User: The target is a nuclease from Shewanella, possibly a single domain of it.

Target sequence: MSDAVWYLYMIRCRQGQLYTGITTDIARRFKEHQTGGAKAAKYLKGKGPLKLCYQEQVGNHSAALKREIVVKKLNKNAKLALIQSDAS

Starting nanobody, numbered sequentially along the chain: QLQLVESGGGLVQAGGSMRLSCAASGTLPIDTMGWHRQAPGKQRELVARINDYSIKYDDSVKGRFTISRDNTKNTVYLQMNSLKVEDTAVYYCAALAIIDLPDHNIKLYWGQGTQVTVSS

This is the structural model for those sequences.
Amino acid sequence: MSDAVWYLYMIRCRQGQLYTGITTDIARRFKEHQTGGAKAAKYLKGKGPLKLCYQEQVGNHSAALKREIVVKKLNKNAKLALIQSDAS
Amino acid sequence: QLQLVESGGGLVQAGGSMRLSCAASGTLPIDTMGWHRQAPGKQRELVARINDYSIKYDDSVKGRFTISRDNTKNTVYLQMNSLKVEDTAVYYCAALAIIDLPDHNIKLYWGQGTQVTVSS
């Protein structure tokens, strides 16, 4: 139904753990994670401060799901390389 | 191992166009290819990148530069139009290559760089 644009993003936790997700609205989703309520990812609760460290505008939901699988399979060093390659 | 070979740089007048090419050689699968640039006295910065899922441009080049890739995904191009003096830099090809499929590790590889000089 919706022609919404999907994004892939990564969040860095206080101790350096990385979380990968997809959403149509990074700002709203990140705020939900920061708040820590029922909408926040279970993995992220209690691991603040959180920092949004990577984002990638993908396109449709199917493409975003495929990209999410690819990125989630990466080990931590590979995720860090992806983050570093996109830094300005 | 992966090797990146850039071509296409040189001298061009402001308002002109230039096309950069970068060919990757080796057996490693490539996740993402792109272009970075380093102007005198500045840090290397992302210009554009492309993977199977997305394209990203630095705001300073949007609408003027176009990144593309051939069907093999081993050659990346940067078409640079409406060039400005501030686009003067060494342009580096970059690739994120998968170095260990069982462990899903990637490594960032760099080319040697090609000079682009835009004269007024």

All structures and binding outcomes here are predictions, with no measurements behind them. Does the binder replacement R49D cost us any binding?

Model: Yes, predicted binding weakens. R49 in CDR2 forms a salt bridge with target D86, and the mutant has no reliable docked position. Aspartate probably turns that attraction into repulsion. The start remains the reference, meaning the best design so far.

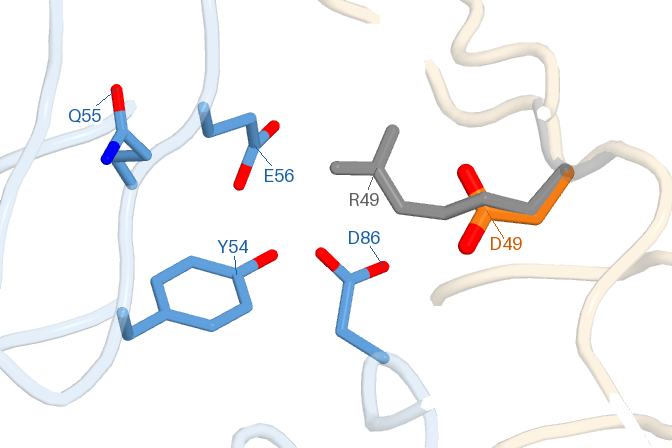
R49D is overlaid on the reference pose, with the old side chain gray, the new one orange, and target Y54, Q55, E56 and D86 blue. The close-ups each come from a single predicted structure, whose polar contacts are dashed; the text follows the consensus of the predictions, so the two can differ.

User: Can a mutant with T32I, Y53L, S54Y and D103N out-bind the reference?

Model: No, it roughly ties in the predictions, so the reference stays. Binder L53 gives up packing against target K66 and R67, while the new tyrosine lies against target E56 and Q57. Hydrogen bonds to target E56 and N75 disappear, but binder R49 gains others to target Y54 and S85, perhaps compensating.

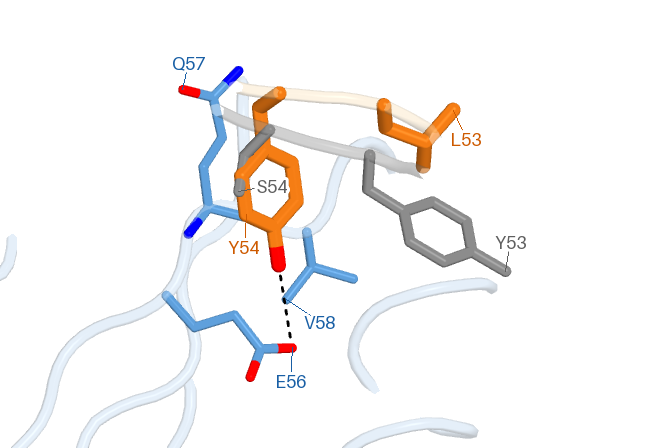
Y53L and S54Y appear beside target E56, Q57 and V58, with the old binder overlaid on the new pose.

User: How do R49M, Y53W, H104M and N105R alter recognition of the target?

Model: Predicted recognition worsens sharply, and no convincing complex forms. R49M removes the charge that pairs with target D86. The other replacements alter residues resting on target K66, R67 and the K73 to N75 stretch, so the blame cannot be assigned to one.

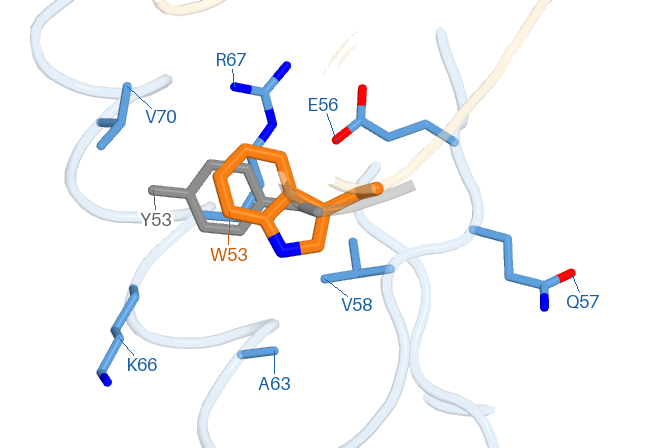
Y53W is shown with target V58, A63, K66, R67 and V70.

User: What happens when the binder carries D31H, S54F, H104Y and I106L?

Model: Binding is expected to deteriorate greatly, and the binder's placement becomes uncertain. It loses the CDR1 acid that pairs with target R67 and the hydroxyl that bonds to target E56. Both CDR3 replacements also affect residues that sit against target L74.

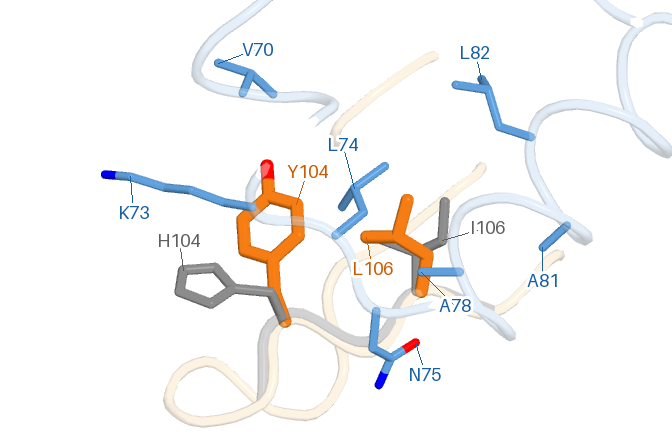
H104Y and I106L are overlaid on the reference pose near target K73, L74, N75 and A78.

User: Does D103G cost us anything?

Model: No, it gains predicted binding and becomes the reference. In CDR3, D103's backbone hydrogen bond to target N75 gives way to glancing contact with target K73 and L74, and binder H104 stops packing against L74. These contacts do not explain the gain, though glycine may relax the loop.

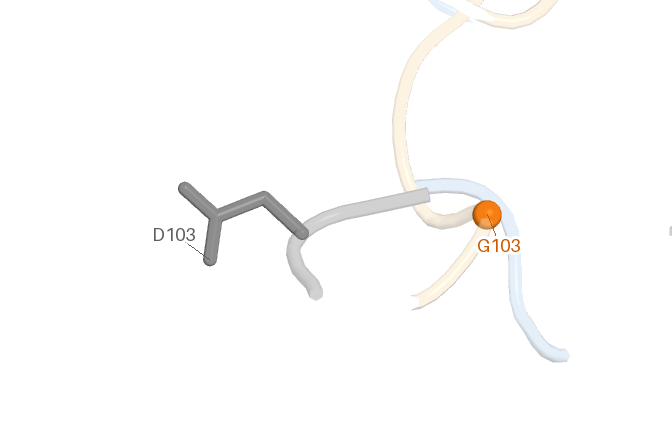
D103G is shown with the old binder overlaid on the new pose and no target residue close enough to draw.

User: Can D31R, T32L, S54P and D58N together beat that reference?

Model: No, the mutant is predicted to fall short. Binder R31 puts a positive charge near target R67, where there was a salt bridge, and binder positions 51 and 54 lose their hydrogen bonds to target E56. These losses plausibly outweigh new contacts, such as binder W110 against target Q84.

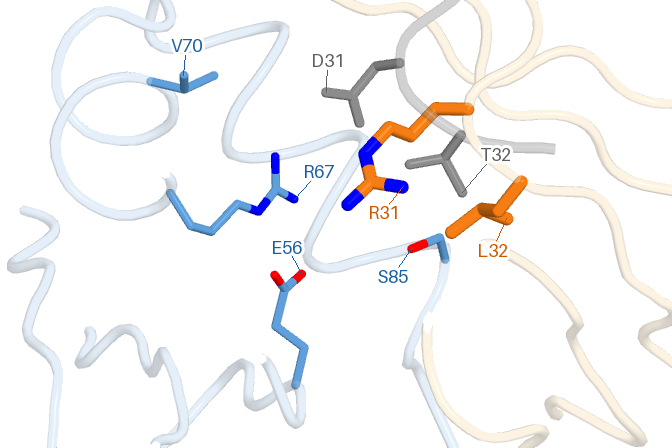
D31R and T32L are shown with target E56, R67, V70 and S85.

User: How do D31H, G103D, H104Y and I106L affect recognition?

Model: Modelled recognition is far worse, with no dependable binding arrangement. G103D undoes the earlier gain, and D31H again removes the acid facing target R67. The changes at binder 104 and 106 may also disturb how CDR3 fits around target N75 and A78.

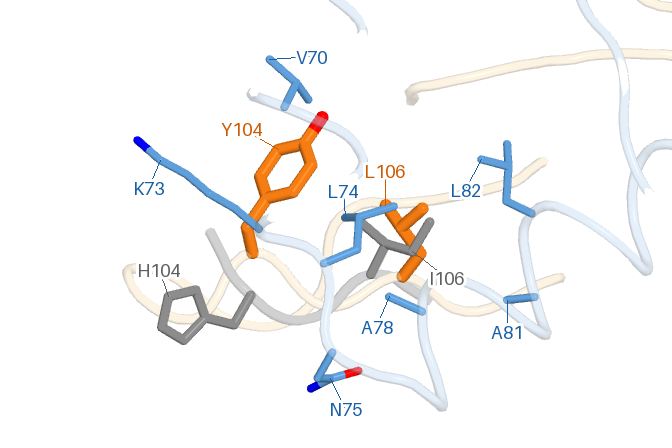
I106L and H104Y are shown with target K73, L74, N75, A78, A81 and L82.

User: What happens with just D31H and H104Y?

Model: Predicted binding again drops steeply, so this pair suffices to unsettle the complex. In the reference, D31 pairs with target R67, while H104 rests on target K73 and bonds backbone to backbone with target N75. Either replacement, or both, could be responsible.

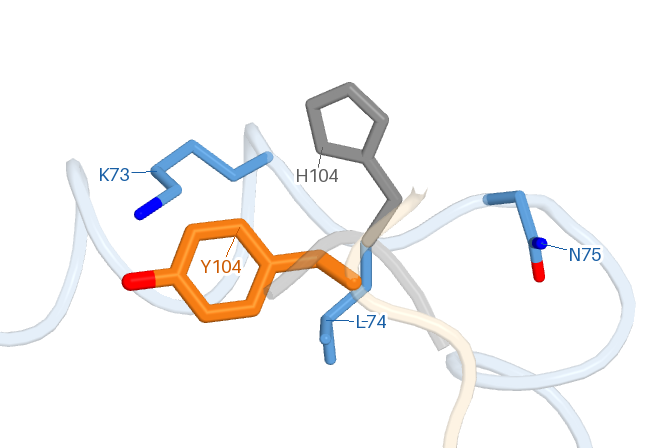
H104Y is overlaid on the reference pose beside target K73, L74 and N75.

User: Is there a cost to Y53L, S54F, G103N and I106L?

Model: Yes, computed binding declines. Binder L53 keeps target R67 but loses K66, and L106 keeps target L74 and A78 but loses A81 and L82. The hydrogen bonds from binder 51 and 54 to target E56 also go. New ones, from N103 to target N75 and R49 to target Y54, apparently cannot compensate.

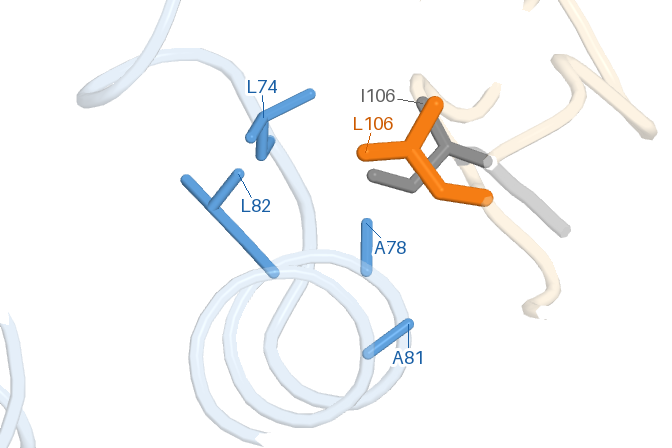
I106L is shown with target L74, A78, A81 and L82.

User: Can the S54V, L96Y and N105T mutant out-bind the reference?

Model: No, it is predicted to fall far short and finds no settled position. Valine cannot supply serine's hydrogen bond to target E56. In CDR3, L96 lies against target helix residues A81, L82 and S85, where tyrosine's hydroxyl may be hard to bury. Neither effect is isolated.

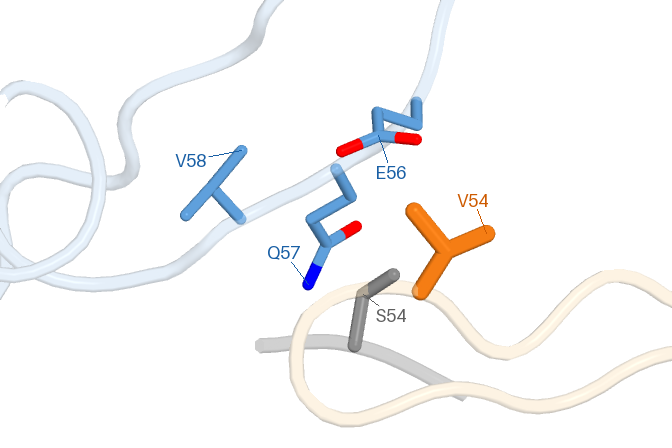
S54V is shown with target E56, Q57 and V58.

User: How do Y53F and I106L change recognition?

Model: Predicted recognition improves, and both enter the reference. Binder F53 keeps target K66 and R67 and adds V58, suggesting that a ring without a hydroxyl suits this patch of aliphatic carbons. L106 holds target L74 and A78 but loses A81 and L82. The contacts point toward F53, although the two effects cannot be separated.

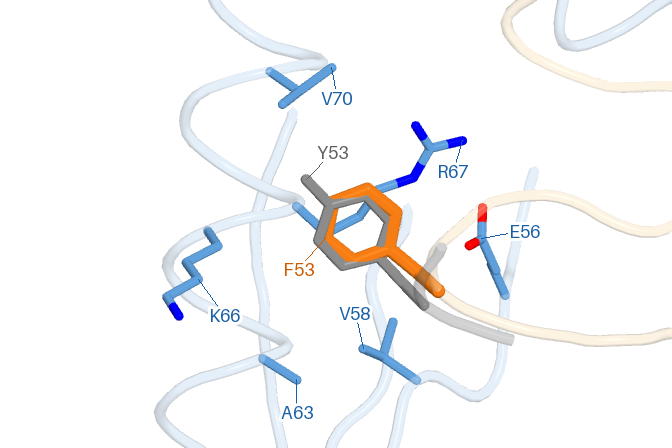
Y53F is shown with target V58, A63, K66, R67 and V70.

User: What happens with R49Y, N51Y, L96M and H104R?

Model: Binding is expected to deteriorate severely, and no trustworthy pose emerges. Bulky tyrosines replace the partners of target D86 and E56, while R104 would bring a positive charge near target K73. M96 also changes the side chain facing target A81 and L82. Any of these could contribute.

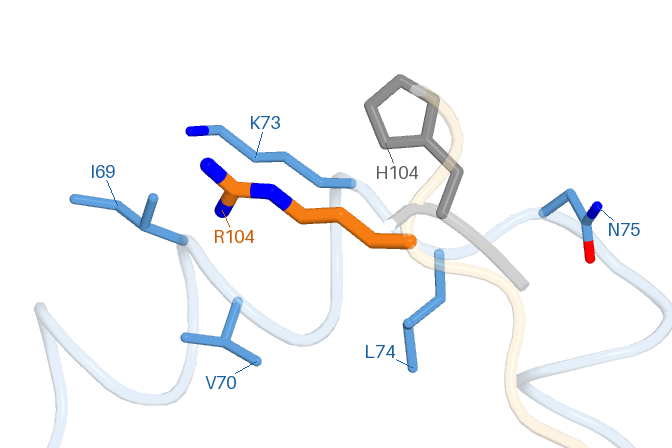
H104R is overlaid on the reference pose near target V70, K73, L74 and N75.

User: Do F53Y, H104Y, N105G and L106I cost us binding?

Model: Yes, the predicted loss is large. Two of them reverse the last gain, with Y53 losing target V58. G105 only grazes target N75, and binder L96 and L108 lose target A81 and Q84, respectively. Y104 keeps the backbone bond to target N75, so the contacts only partly explain so large a drop.

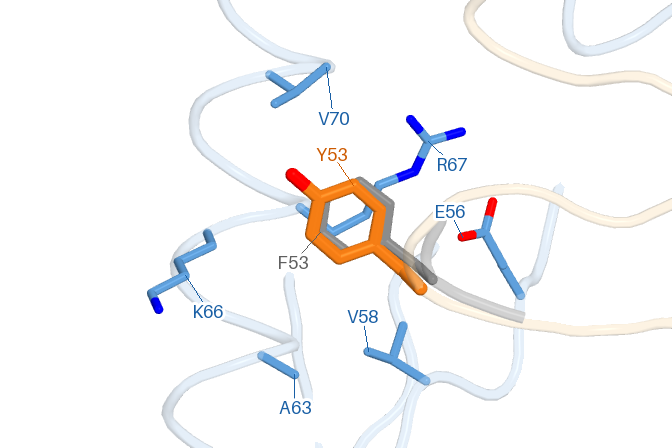
F53Y is shown with target V58, A63, K66, R67 and V70.

User: Can a mutant carrying I98Y, G103T and N105D out-bind the reference?

Model: Yes, it is predicted to, and all three CDR3 replacements carry forward. I98 has no lasting contact, whereas Y98 reaches target L74, as binder H104 now does too. T103 restores a backbone hydrogen bond to target N75, and D105 stays against that residue. A fuller grip on this target loop may explain the gain.

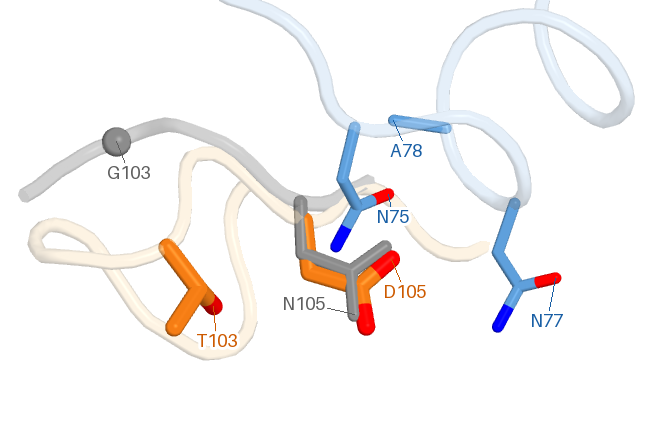
N105D and G103T are shown with target N75, N77 and A78.

User: How does recognition respond to N51T, F53Y, L106I and L108I?

Model: It worsens in the predictions. Binder T51 still bonds to target E56, Y53 trades target V70 for A63, and I108 picks up target A81 as binder L96 loses it. These exchanges offer no clear cause, but reversing Y53F and I106L again accompanies a loss.

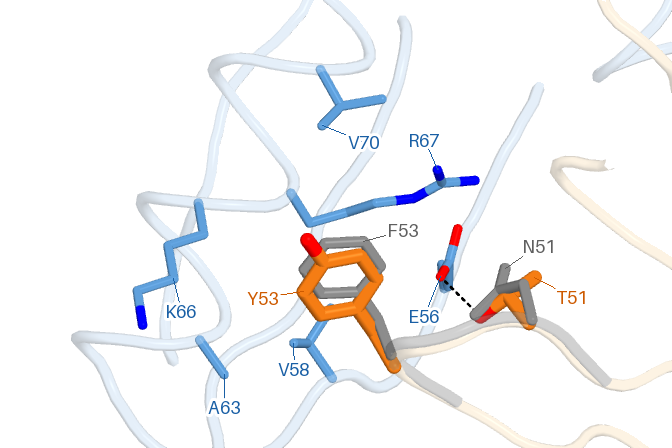
F53Y and N51T are shown with target E56, V58, A63, K66, R67 and V70.

User: What happens when the binder carries N51D alone?

Model: Predicted binding deteriorates greatly, leaving no credible docking. N51 in CDR2 hydrogen-bonds to target E56. Aspartate is almost the same size but lacks the amide donor, and its negative charge probably repels the glutamate.

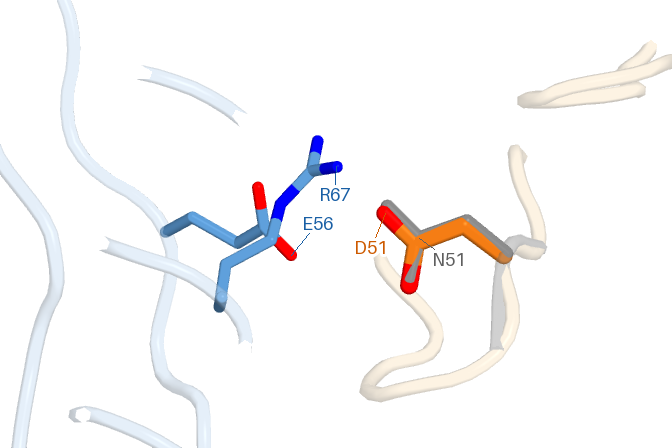
N51D is overlaid on the reference pose beside target E56 and R67.

User: Do D31E, T32G, L96F and D100N cost us anything?

Model: No, predicted binding improves, and this mutant becomes the reference. Binder E31 keeps the salt bridge to target R67, F96 covers target A81, L82 and S85 as leucine does, and L106 gains target L82. G32 and N100 make no persistent contact. Fuller packing may outweigh E31's closeness to the like-charged target E56 and the loss of hydrogen bonds from binder H36 and N51, but no single replacement can be credited.

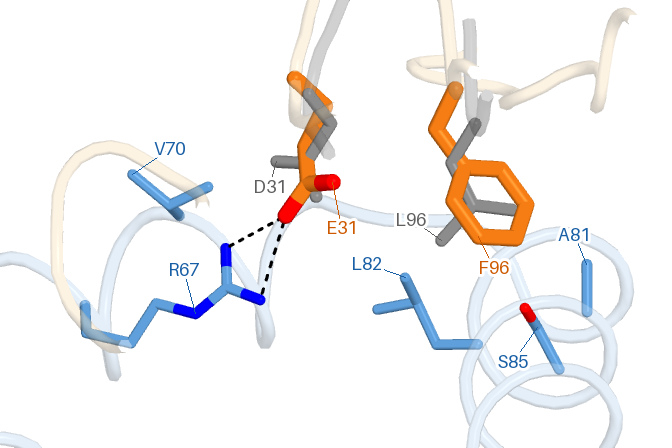
L96F and D31E are shown with target R67, V70, A81, L82 and S85.

User: Which design is best overall, and what does this target want from a binder?

Model: That last reference is best, with a confidently modelled interface and far better predicted binding than the start. It carries D31E, T32G, Y53F, L96F, I98Y, D100N, D103T, N105D and I106L.

Final sequence: QLQLVESGGGLVQAGGSMRLSCAASGTLPIEGMGWHRQAPGKQRELVARINDFSIKYDDSVKGRFTISRDNTKNTVYLQMNSLKVEDTAVYYCAAFAYINLPTHDLKLYWGQGTQVTVSS

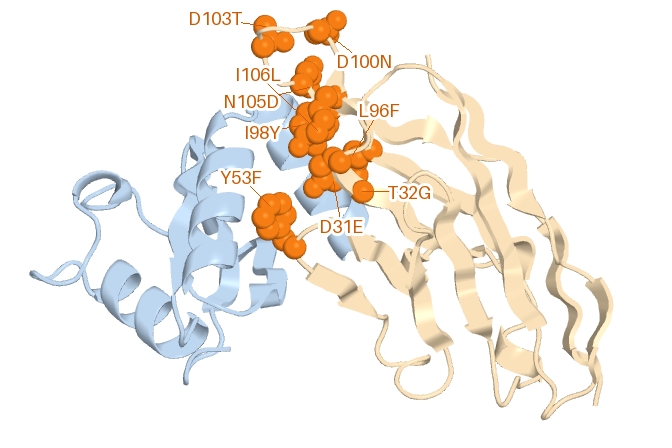
The final complex shows the target in pale blue and the binder in pale orange, with side chains that differ from the start as orange spheres.

The predictions favor complementary charges: an acid at binder 31 for target R67, and binder R49 and K56 for target D86. They also favor nonpolar packing against the target's helices, with binder F53 on K66, R67 and V70, binder F96 on A81, L82 and S85, and binder L106 on A78, L82 and the neighboring L74.

Around target K73 to N75, they favor keeping binder H104, supported by Y98, T103 and D105. Every mutant that replaces H104 fares far worse, though always alongside other changes. Most of these preferences likewise rest on combined replacements.

The clearest thing to avoid is aspartate at binder 49 or 51, facing target D86 or E56, since each alone harms predicted binding. With less certainty, the predictions also disfavor histidine or arginine at binder 31 and tyrosine or methionine at 96, and they offer no reason to give up the small, polar S54.